# Fitting a nanobody to ClpS, substitution by substitution

How does a binder cover exposed aromatic rings while satisfying the acids and amides around them? That is the problem at this site on cyanobacterial ClpS, the adapter protein of the ATP-dependent Clp protease. Its helices mix hydrophobic and polar side chains, and an acidic loop lies alongside.

Target sequence: MSTAPTVTPERSNQTVRKTYPNYKVIVLNDDFNTFQHVAECLVKYIPGMTGDLAWDLTNQVHYEGQAIVWVGPQEPAELYHQQLRRAGLTMAPLEAA

Starting nanobody: DVQLVESGGGLVQPGGSLRLSCAASGFTFSDYIMSWFRQAPGKEREFIGAIIPSGSLTYYAVSEKGRFTISRDNSKNTLYLQMNSLRPEDTAVYYCAAIDDLYFDPIPGSFGYWGQGTLVTVSS

Computed backbone of the complex, before any changes:
């Protein structure tokens, strides 16, 4: 009786399946938006954003120069990017994850 | 003449509750992030938490999460700290502080205005 090979199930690199890339919505640091405005915009426009997370991301924007505030499908990412930009936040161009 | 004046400190038993107030004058209170710090004897001043000018969002040091609540009343220029389930290790001088809303850094050197503190003693 042969020993079964220890081959893990193949996680094929997905070059043959149709996928939609996720998009990162990224807020950049600037010298004119207040901490309050950035944090309140994240809570208002980003679904599932908690106060604690908004505070942490706003600090990250200040200290690290940017923060990813949402990742997901292109159409919602475009909407959230547009809403945050219209609210006056400085946004990186949308980019695929 | 900026002033931040803490009040409400005192002696309280373990497990008890206490509400601190910080009355602000001499600046536009509603434009500032307000924060509470404390300093136990022989220790560095420790960040407790902060609240944005509108009052809609608060942030707490991890160690204090769940027991302390920060609030503000901009119509009265007053910051509050509600402390519940007090422990002897909460014994400290409690300070309110204010920082400009352009950025936030939870270290003492970043805050432009400070109160003189109010003593809280938690002892049986």
């Amino acid at each position: 009786m042969s020993t079964a090979p220890t081959v893990t199930p193949e996680r094929s690199n997905q070059t043959v399946r149709k996928t939609y890339p996720n998009y990162k919505v990224i807020v950049l640091n600037d010298d004119f938006n207040t901490f309050q405005h950035v944090a309140e915009c994240l809570v208002k426009y980003i679904p599932g954003m908690t106060g604690d997370l908004a505070w942490d991301l706003t600090n990250q924007v200040h200290y690290e120069g940017q923060a990813i505030v949402w990742v997901g499908p292109q159409e919602p990412a475009e909407l959230y990017h547009q809403q945050l930009r219209r609210a006056g936040l400085t946004m990186a161009p949308l980019e695929a994850a | 003449d900026v002033q931040l004046v803490e009040s409400g400190g005192g002696l309280v038993q373990p497990g008890g509750s206490l509400r601190l107030s910080c009355a602000a004058s001499g600046f536009t209170f509603s434009d500032y992030i307000m924060s509470w710090f404390r300093q136990a004897p022989g220790k560095e001043r420790e960040f407790i938490g902060a609240i944005i000018p509108s009052g809609s969002l608060t942030y707490y040091a991890v160690s204090e999460k769940g027991r302390f609540t920060i609030s503000r009343d901009n119509s009265k220029n007053t910051l509050y700290l509600q402390m519940n389930s007090l422990r002897p290790e909460d014994t400290a001088v409690y300070y309110c502080a204010a920082i400009d809303d352009l950025y936030f850094d939870p270290i003492p050197g970043s805050f432009g205005y400070w109160g003189q503190g109010t003593l809280v003693t938690v002892s049986s």

None of these binders has been made or tested; all structures and binding effects are predictions. Numbering runs sequentially along each chain and follows no antibody scheme. Each trial modifies the template, meaning the best design so far.

## Trial 1: Tyr59Ile and Phe104Thr

Plainly put, do Tyr59Ile and Phe104Thr help or harm binding?

Result: They harm predicted binding severely, and the template stays. Tyr59 in CDR2 rests against target Trp55 and hydrogen-bonds to target Asp56. Phe104 in CDR3 covers target Phe35 and Trp55. The variant cannot be placed reliably, perhaps because it loses aromatic surface, though neither substitution can be blamed alone.

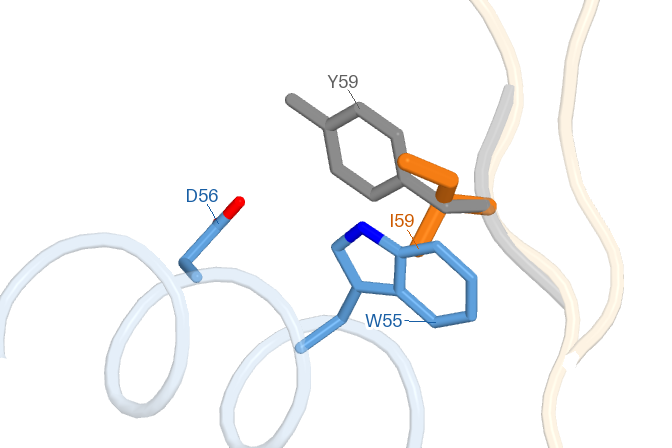
Tyr59Ile laid onto the template's pose near target Trp55 and Asp56, with the old side chain gray, the new one orange and target residues blue. Here and below, any dashes link polar atoms that lie close in one sampled model; some don't hold up in repeat predictions, and the text doesn't count them.

## Trial 2: Ile52Gly

Does Ile52Gly improve binding, or is it a liability?

Result: It is a large predicted liability and is dropped. Ile52 in CDR2 touches target Phe35, Gln36, Glu40 and Trp55. Glycine probably leaves a cavity among them, and no dependable binding pose emerges.

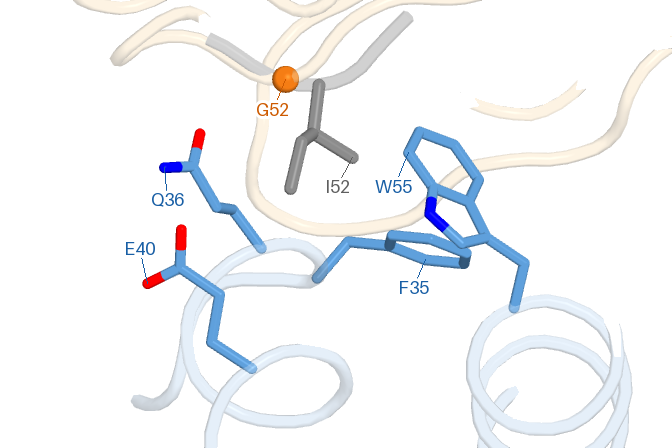
Ile52Gly with target Phe35, Gln36, Glu40 and Trp55.

## Trial 3: Ser56Asp and Tyr103Thr

Do Ser56Asp and Tyr103Thr reduce affinity?

Result: No, predicted affinity seems steady, and the template stays. In CDR2, aspartate replaces Ser56's hydrogen bond to target Glu40 with a nearby like charge. In CDR3, threonine only grazes target His62, where Tyr103 rests. Both changes look unfavorable, so these contacts may contribute little.

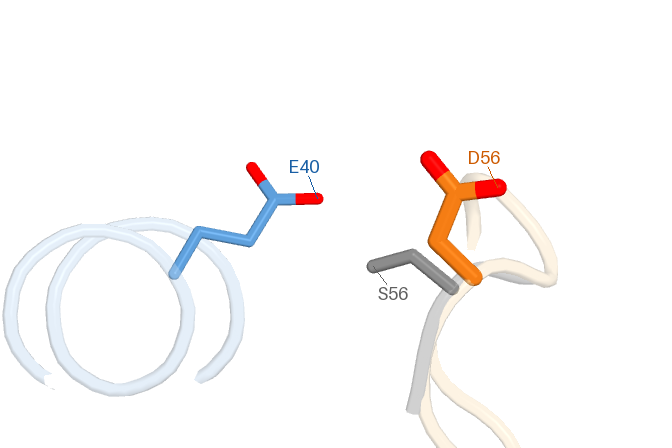
Ser56Asp beside target Glu40.

## Trial 4: Ile52Gly and Ser56Gly

Following Ile52Gly and Ser56Gly, how does the binder compare with the template?

Result: It is predicted to bind far worse and is set aside. CDR2 gives up both Ile52's hydrophobic bulk and the hydroxyl that bonds to target Glu40, leaving the pose uncertain. Ile52Gly alone suffices for such a loss.

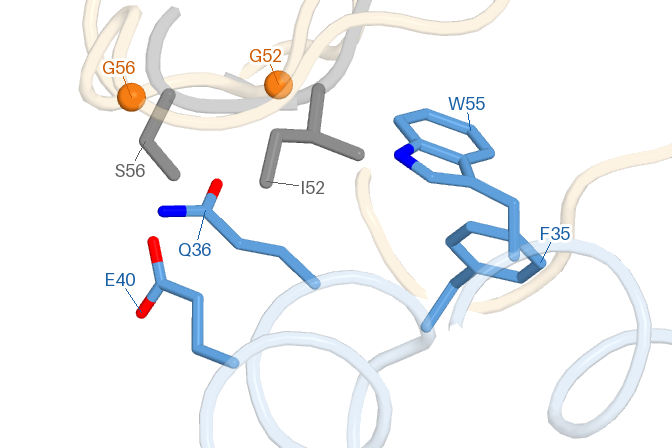
Ile52Gly and Ser56Gly with target Phe35, Gln36, Glu40 and Trp55.

## Trial 5: Leu57Tyr and Thr58Ile

Do Leu57Tyr and Thr58Ile help or harm?

Result: They greatly harm computed binding, and neither is kept. In CDR2, Leu57 nestles among target Ala39, Glu40, Val43 and Trp55, while Thr58 only brushes the target. Tyrosine may be too large for that niche, but there is no trustworthy pose to confirm this.

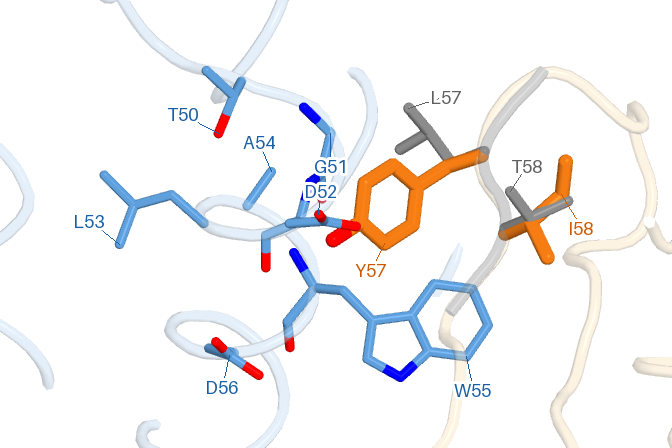
Leu57Tyr and Thr58Ile laid onto the template's pose beside target Thr50 through Asp56.

## Trial 6: Asp101Leu

Is Asp101Leu an improvement or a liability?

Result: It is a serious predicted liability, so aspartate stays. Asp101 in CDR3 lies against target Thr34 and Gln36, pairs backbones with target Phe35, and hydrogen-bonds to the backbone of Gln36. Leucine's side chain cannot make that last bond, which may explain why no reliable pose remains.

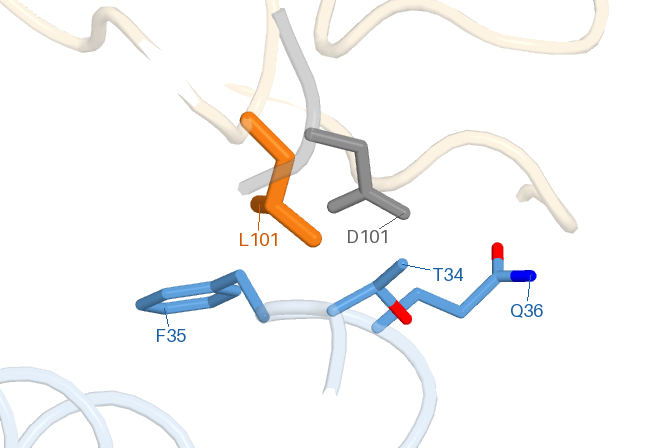
Asp101Leu laid onto the template's pose near target Thr34, Phe35 and Gln36.

## Trial 7: Ala50Trp and Leu57Met

Do Ala50Trp and Leu57Met lower affinity?

Result: Yes, predicted affinity falls sharply, and the template stands. Ala50 and Leu57, both in CDR2, contact target Trp55. A bulky indole in place of a methyl group plausibly crowds that ring, although the pose is uncertain and methionine may contribute.

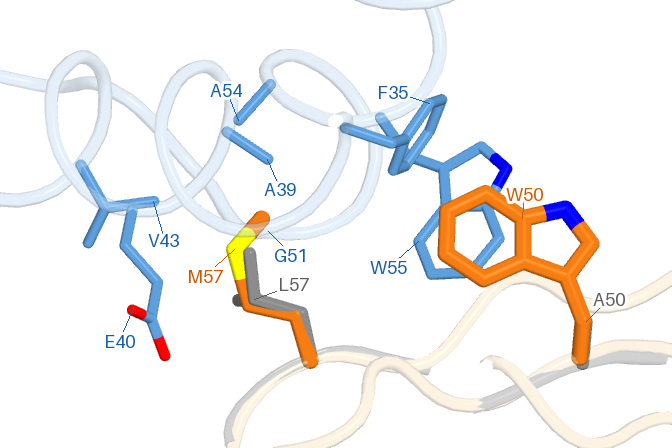
Ala50Trp and Leu57Met laid onto the template's pose near target Phe35, Ala39, Val43 and Trp55.

## Trial 8: Ile33Trp

After Ile33Trp, how does binding compare with the template's?

Result: It is predicted to be much worse, so isoleucine stays. Ile33 in CDR1 meets target Phe35. Tryptophan probably needs more room than this spot offers, and the variant finds no convincing placement.

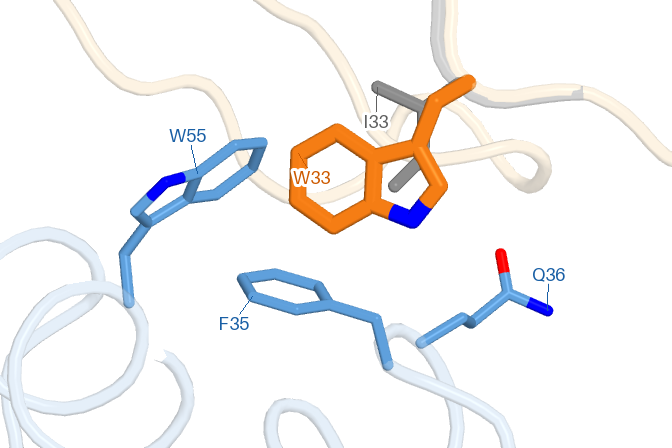
Ile33Trp laid onto the template's pose near target Phe35, Gln36 and Trp55.

## Trial 9: Leu102Arg

Does Leu102Arg help or harm?

Result: It helps predicted binding greatly and enters the template. Leu102 in CDR3 leans on target Thr34, whereas arginine hydrogen-bonds to the backbone of target Asp31. A long, positive donor likely suits this acidic loop. Elsewhere, binder Ile33 gains contact with target Trp55, and binder Phe104 gains a backbone hydrogen bond to target Asn59.

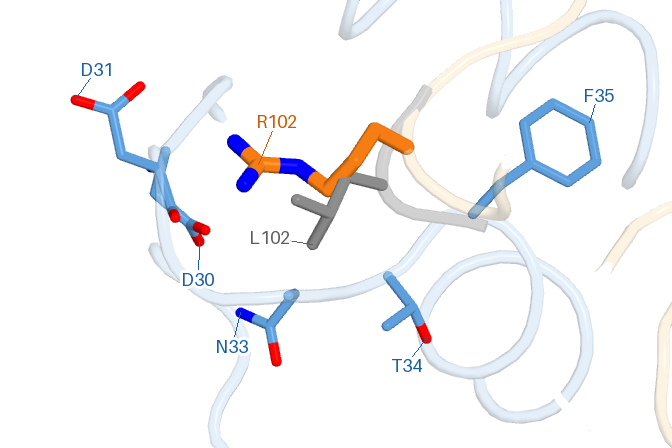
Leu102Arg with target Asp30, Asp31, Asn33, Thr34 and Phe35.

## Trial 10: Ser54Asn

Does Ser54Asn improve binding, or is it a liability?

Result: It is a predicted liability and is dropped. The hydroxyl of Ser54 in CDR2 bonds to target Gln36 and Glu40. Asparagine keeps the Glu40 bond and a backbone bond to Gln36, but loses the side-chain bond to Gln36, which is the likely cost.

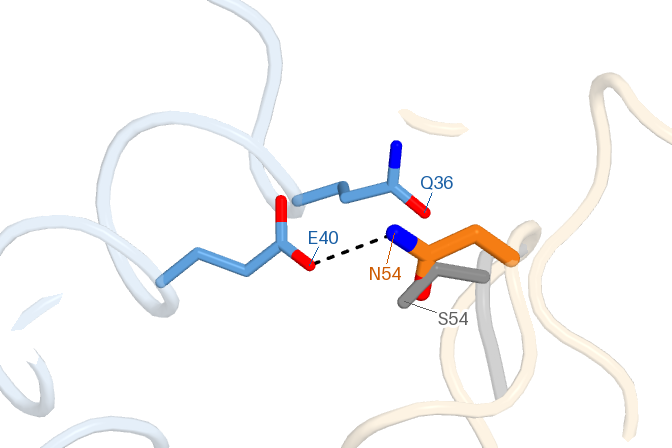
Ser54Asn with target Gln36 and Glu40.

## Trial 11: Gly112Asp

Does Gly112Asp reduce affinity?

Result: No, computed affinity seems unchanged, and the template keeps glycine. Neither residue at this CDR3 position touches the target consistently. Binder Asp105 gains a hydrogen bond to target Tyr63, without evident benefit.

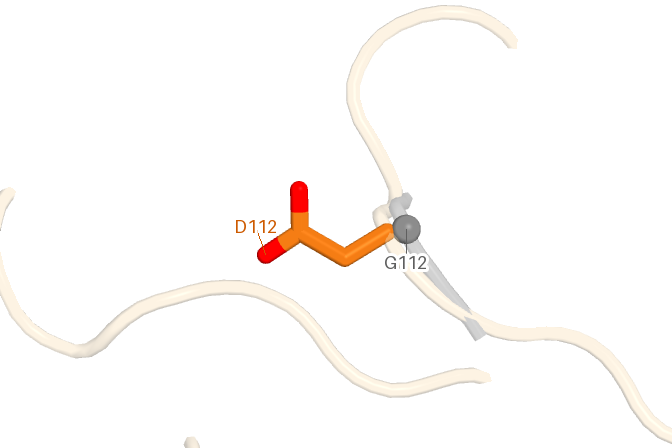
Gly112Asp, with no target residue close enough to draw.

## Trial 12: Ala50Val and Ile52Gln

With Ala50Val and Ile52Gln, how does the binder fare against the template?

Result: It is predicted to bind far worse, and both are discarded. Valine adds bulk beside target Trp55, while glutamine brings a polar amide where Ile52 meets target Phe35 and Trp55. Either could spoil the fit of CDR2, and no secure pose is found.

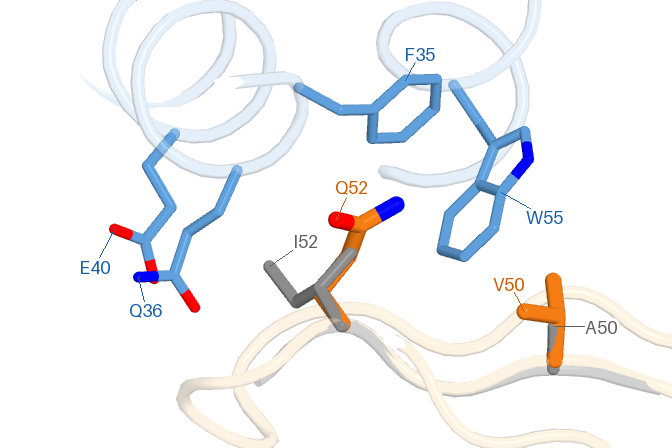
Ala50Val and Ile52Gln laid onto the template's pose near target Phe35, Gln36, Glu40 and Trp55.

## Trial 13: Ser54Arg and Thr58Ile

Are Ser54Arg and Thr58Ile helpful or harmful?

Result: They harm predicted binding and are not kept. Arg54 forms a salt bridge with target Glu40 but lacks serine's side-chain bond to target Gln36. Binder position 58 still only skims target Asp52 and Trp55. The salt bridge may not repay the lost bond, though Thr58Ile could share the blame.

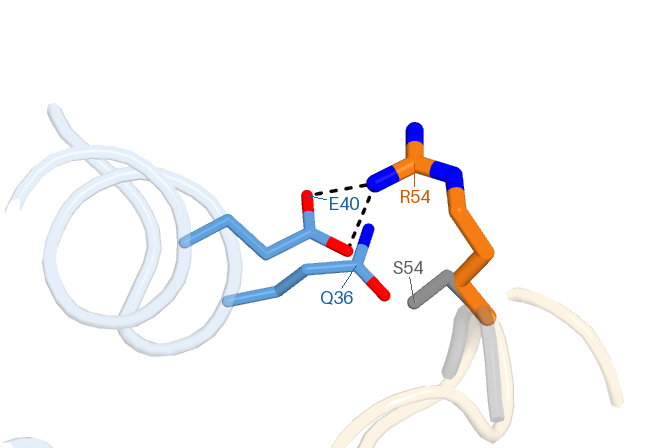
Ser54Arg with target Gln36 and Glu40.

## Trial 14: Ile107Arg

Is Ile107Arg an improvement or a liability?

Result: It improves predicted binding and joins the template. Neither residue at this CDR3 position makes a lasting target contact, but binder Phe104 recovers a backbone hydrogen bond to target Tyr63 seen in the starting design. The effect may be indirect, through loop shape or attraction to an acidic target.

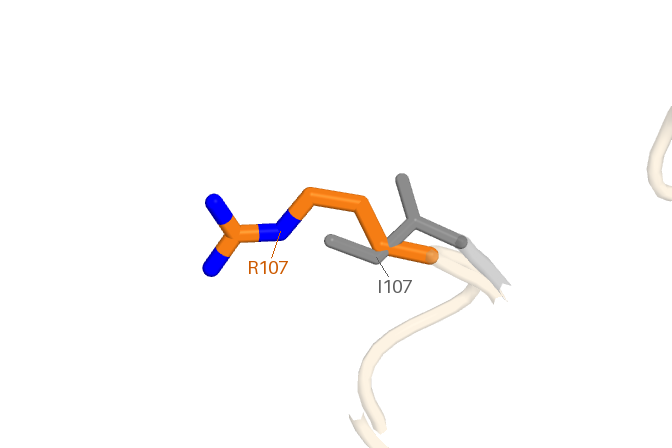
Ile107Arg, with no target residue close enough to draw.

## Trial 15: Leu57Tyr and Asp105Tyr

Do Leu57Tyr and Asp105Tyr reduce affinity?

Result: Yes, modelled affinity drops steeply, and the template holds. The pair replaces the leucine beside target Val43 and Trp55, and the CDR3 aspartate that bonds to target Tyr63. Both variants carrying Tyr57 lack a reliable pose, which suggests crowding there without isolating the cause.

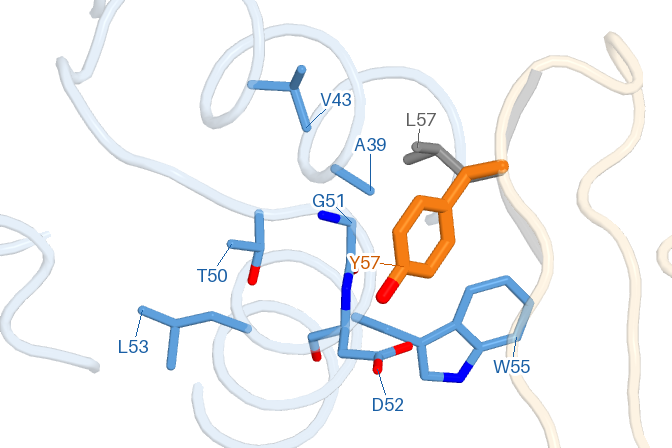
Leu57Tyr laid onto the template's pose near target Ala39, Val43, Gly51 and Trp55.

## Trial 16: Tyr59Asn and Asp100Leu

Following Tyr59Asn and Asp100Leu, how does the binder compare with the template?

Result: It is predicted to bind better, and both are carried forward. Binder Asn59 still touches target Trp55 but loses tyrosine's bond to target Asp56. Position 100 in CDR3 has no persistent contact before or after, yet its neighbors gain hydrogen bonds: Asp101 to the target backbone at Phe35, and Arg102 to that at Asn33. Removing an acid may settle CDR3, but the credit belongs to the pair.

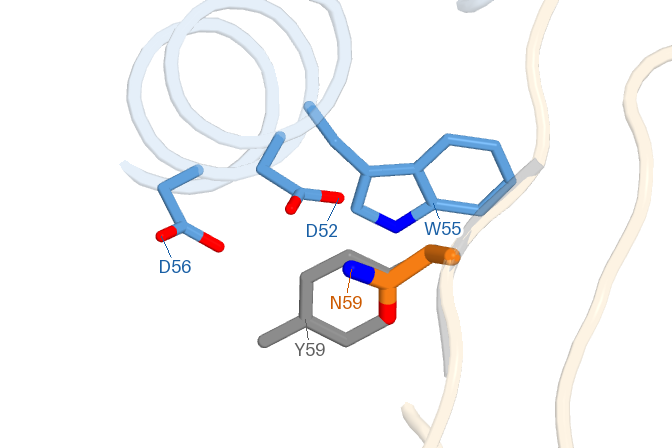
Tyr59Asn with target Asp52, Trp55 and Asp56.

## Trial 17: Asn59Ile

Plainly, does Asn59Ile in the binder help or harm?

Result: It harms predicted binding, so asparagine stays. Both residues touch target Trp55, but binder Asp101 loses contact with target Thr34. A polar side chain may better suit the nearby target Asp52 and Asp56, though the local contacts do not explain the difference.

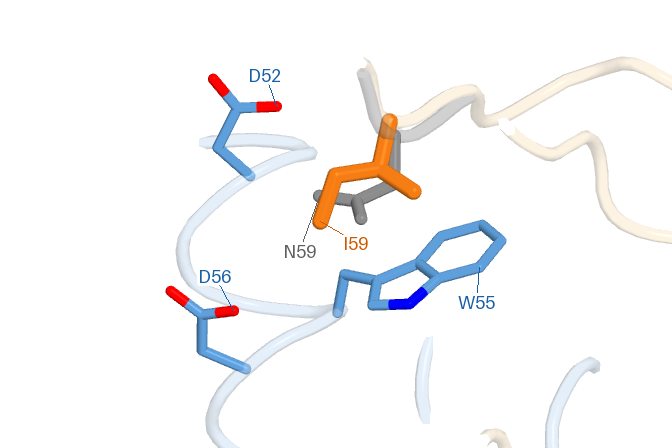
Asn59Ile with target Asp52, Trp55 and Asp56.

## Trial 18: Tyr103Val and Phe104Met

Do Tyr103Val and Phe104Met improve binding, or are they a liability?

Result: They are a predicted liability and are left out. Val103 still meets target His62 and Tyr63, and Met104 still covers target Phe35 and Trp55, but its backbone bond to Tyr63 is gone. Binder Ile33 also loses target Trp55, and binder Arg102 its bond to target Asn33. The aromatic rings may brace CDR3, though their separate roles are unresolved.

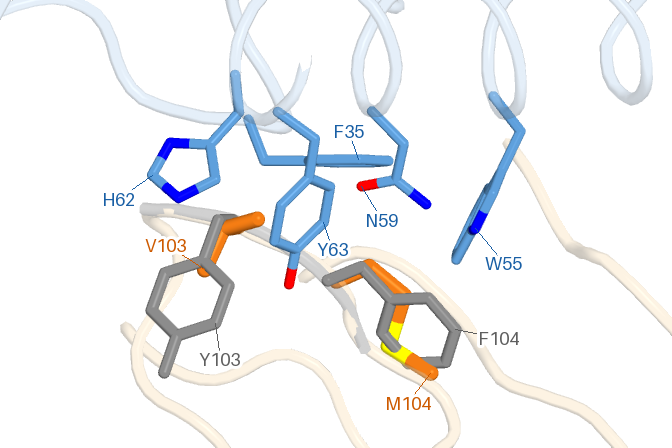
Tyr103Val and Phe104Met with target Phe35, Trp55, Asn59, His62 and Tyr63.

## What does ClpS want from a binder?

The best design comes from trial 16 and carries Tyr59Asn, Asp100Leu, Leu102Arg and Ile107Arg. It is predicted to bind far better than the starting nanobody.

Final sequence: DVQLVESGGGLVQPGGSLRLSCAASGFTFSDYIMSWFRQAPGKEREFIGAIIPSGSLTNYAVSEKGRFTISRDNSKNTLYLQMNSLRPEDTAVYYCAAILDRYFDPRPGSFGYWGQGTLVTVSS

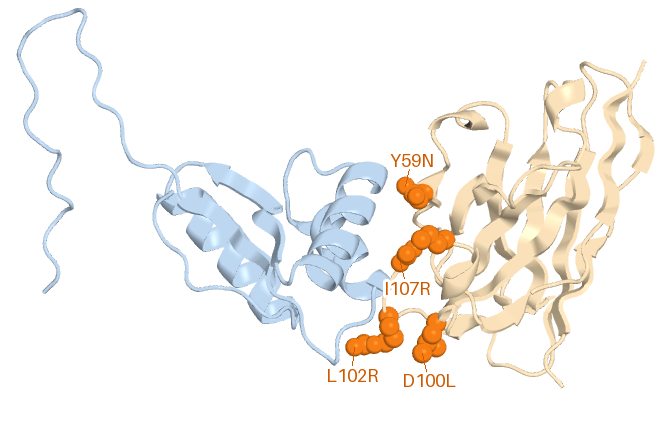
The whole final complex, with the target pale blue, the binder pale orange and side chains that differ from the start as orange spheres.

Over target Phe35 and Trp55, the predictions favor a closely fitted hydrophobic surface: small Ala50, aliphatic Ile33, Ile52 and Leu57, and aromatic Phe104. Around it they favor specific polar partners, with binder Ser54 bridging target Gln36 and Glu40, binder Asp101 engaging the target backbone, and binder Arg102 reaching the acidic loop. They also prefer asparagine to isoleucine at binder position 59, and arginine to isoleucine at 107. Binder positions 56 and 112 appear more forgiving.

The predictions argue against hollowing out binder position 52, making 101 hydrophobic, enlarging 54 or placing a bulky ring at 33. Paired substitutions suggest the same caution about large rings at 50 and 57.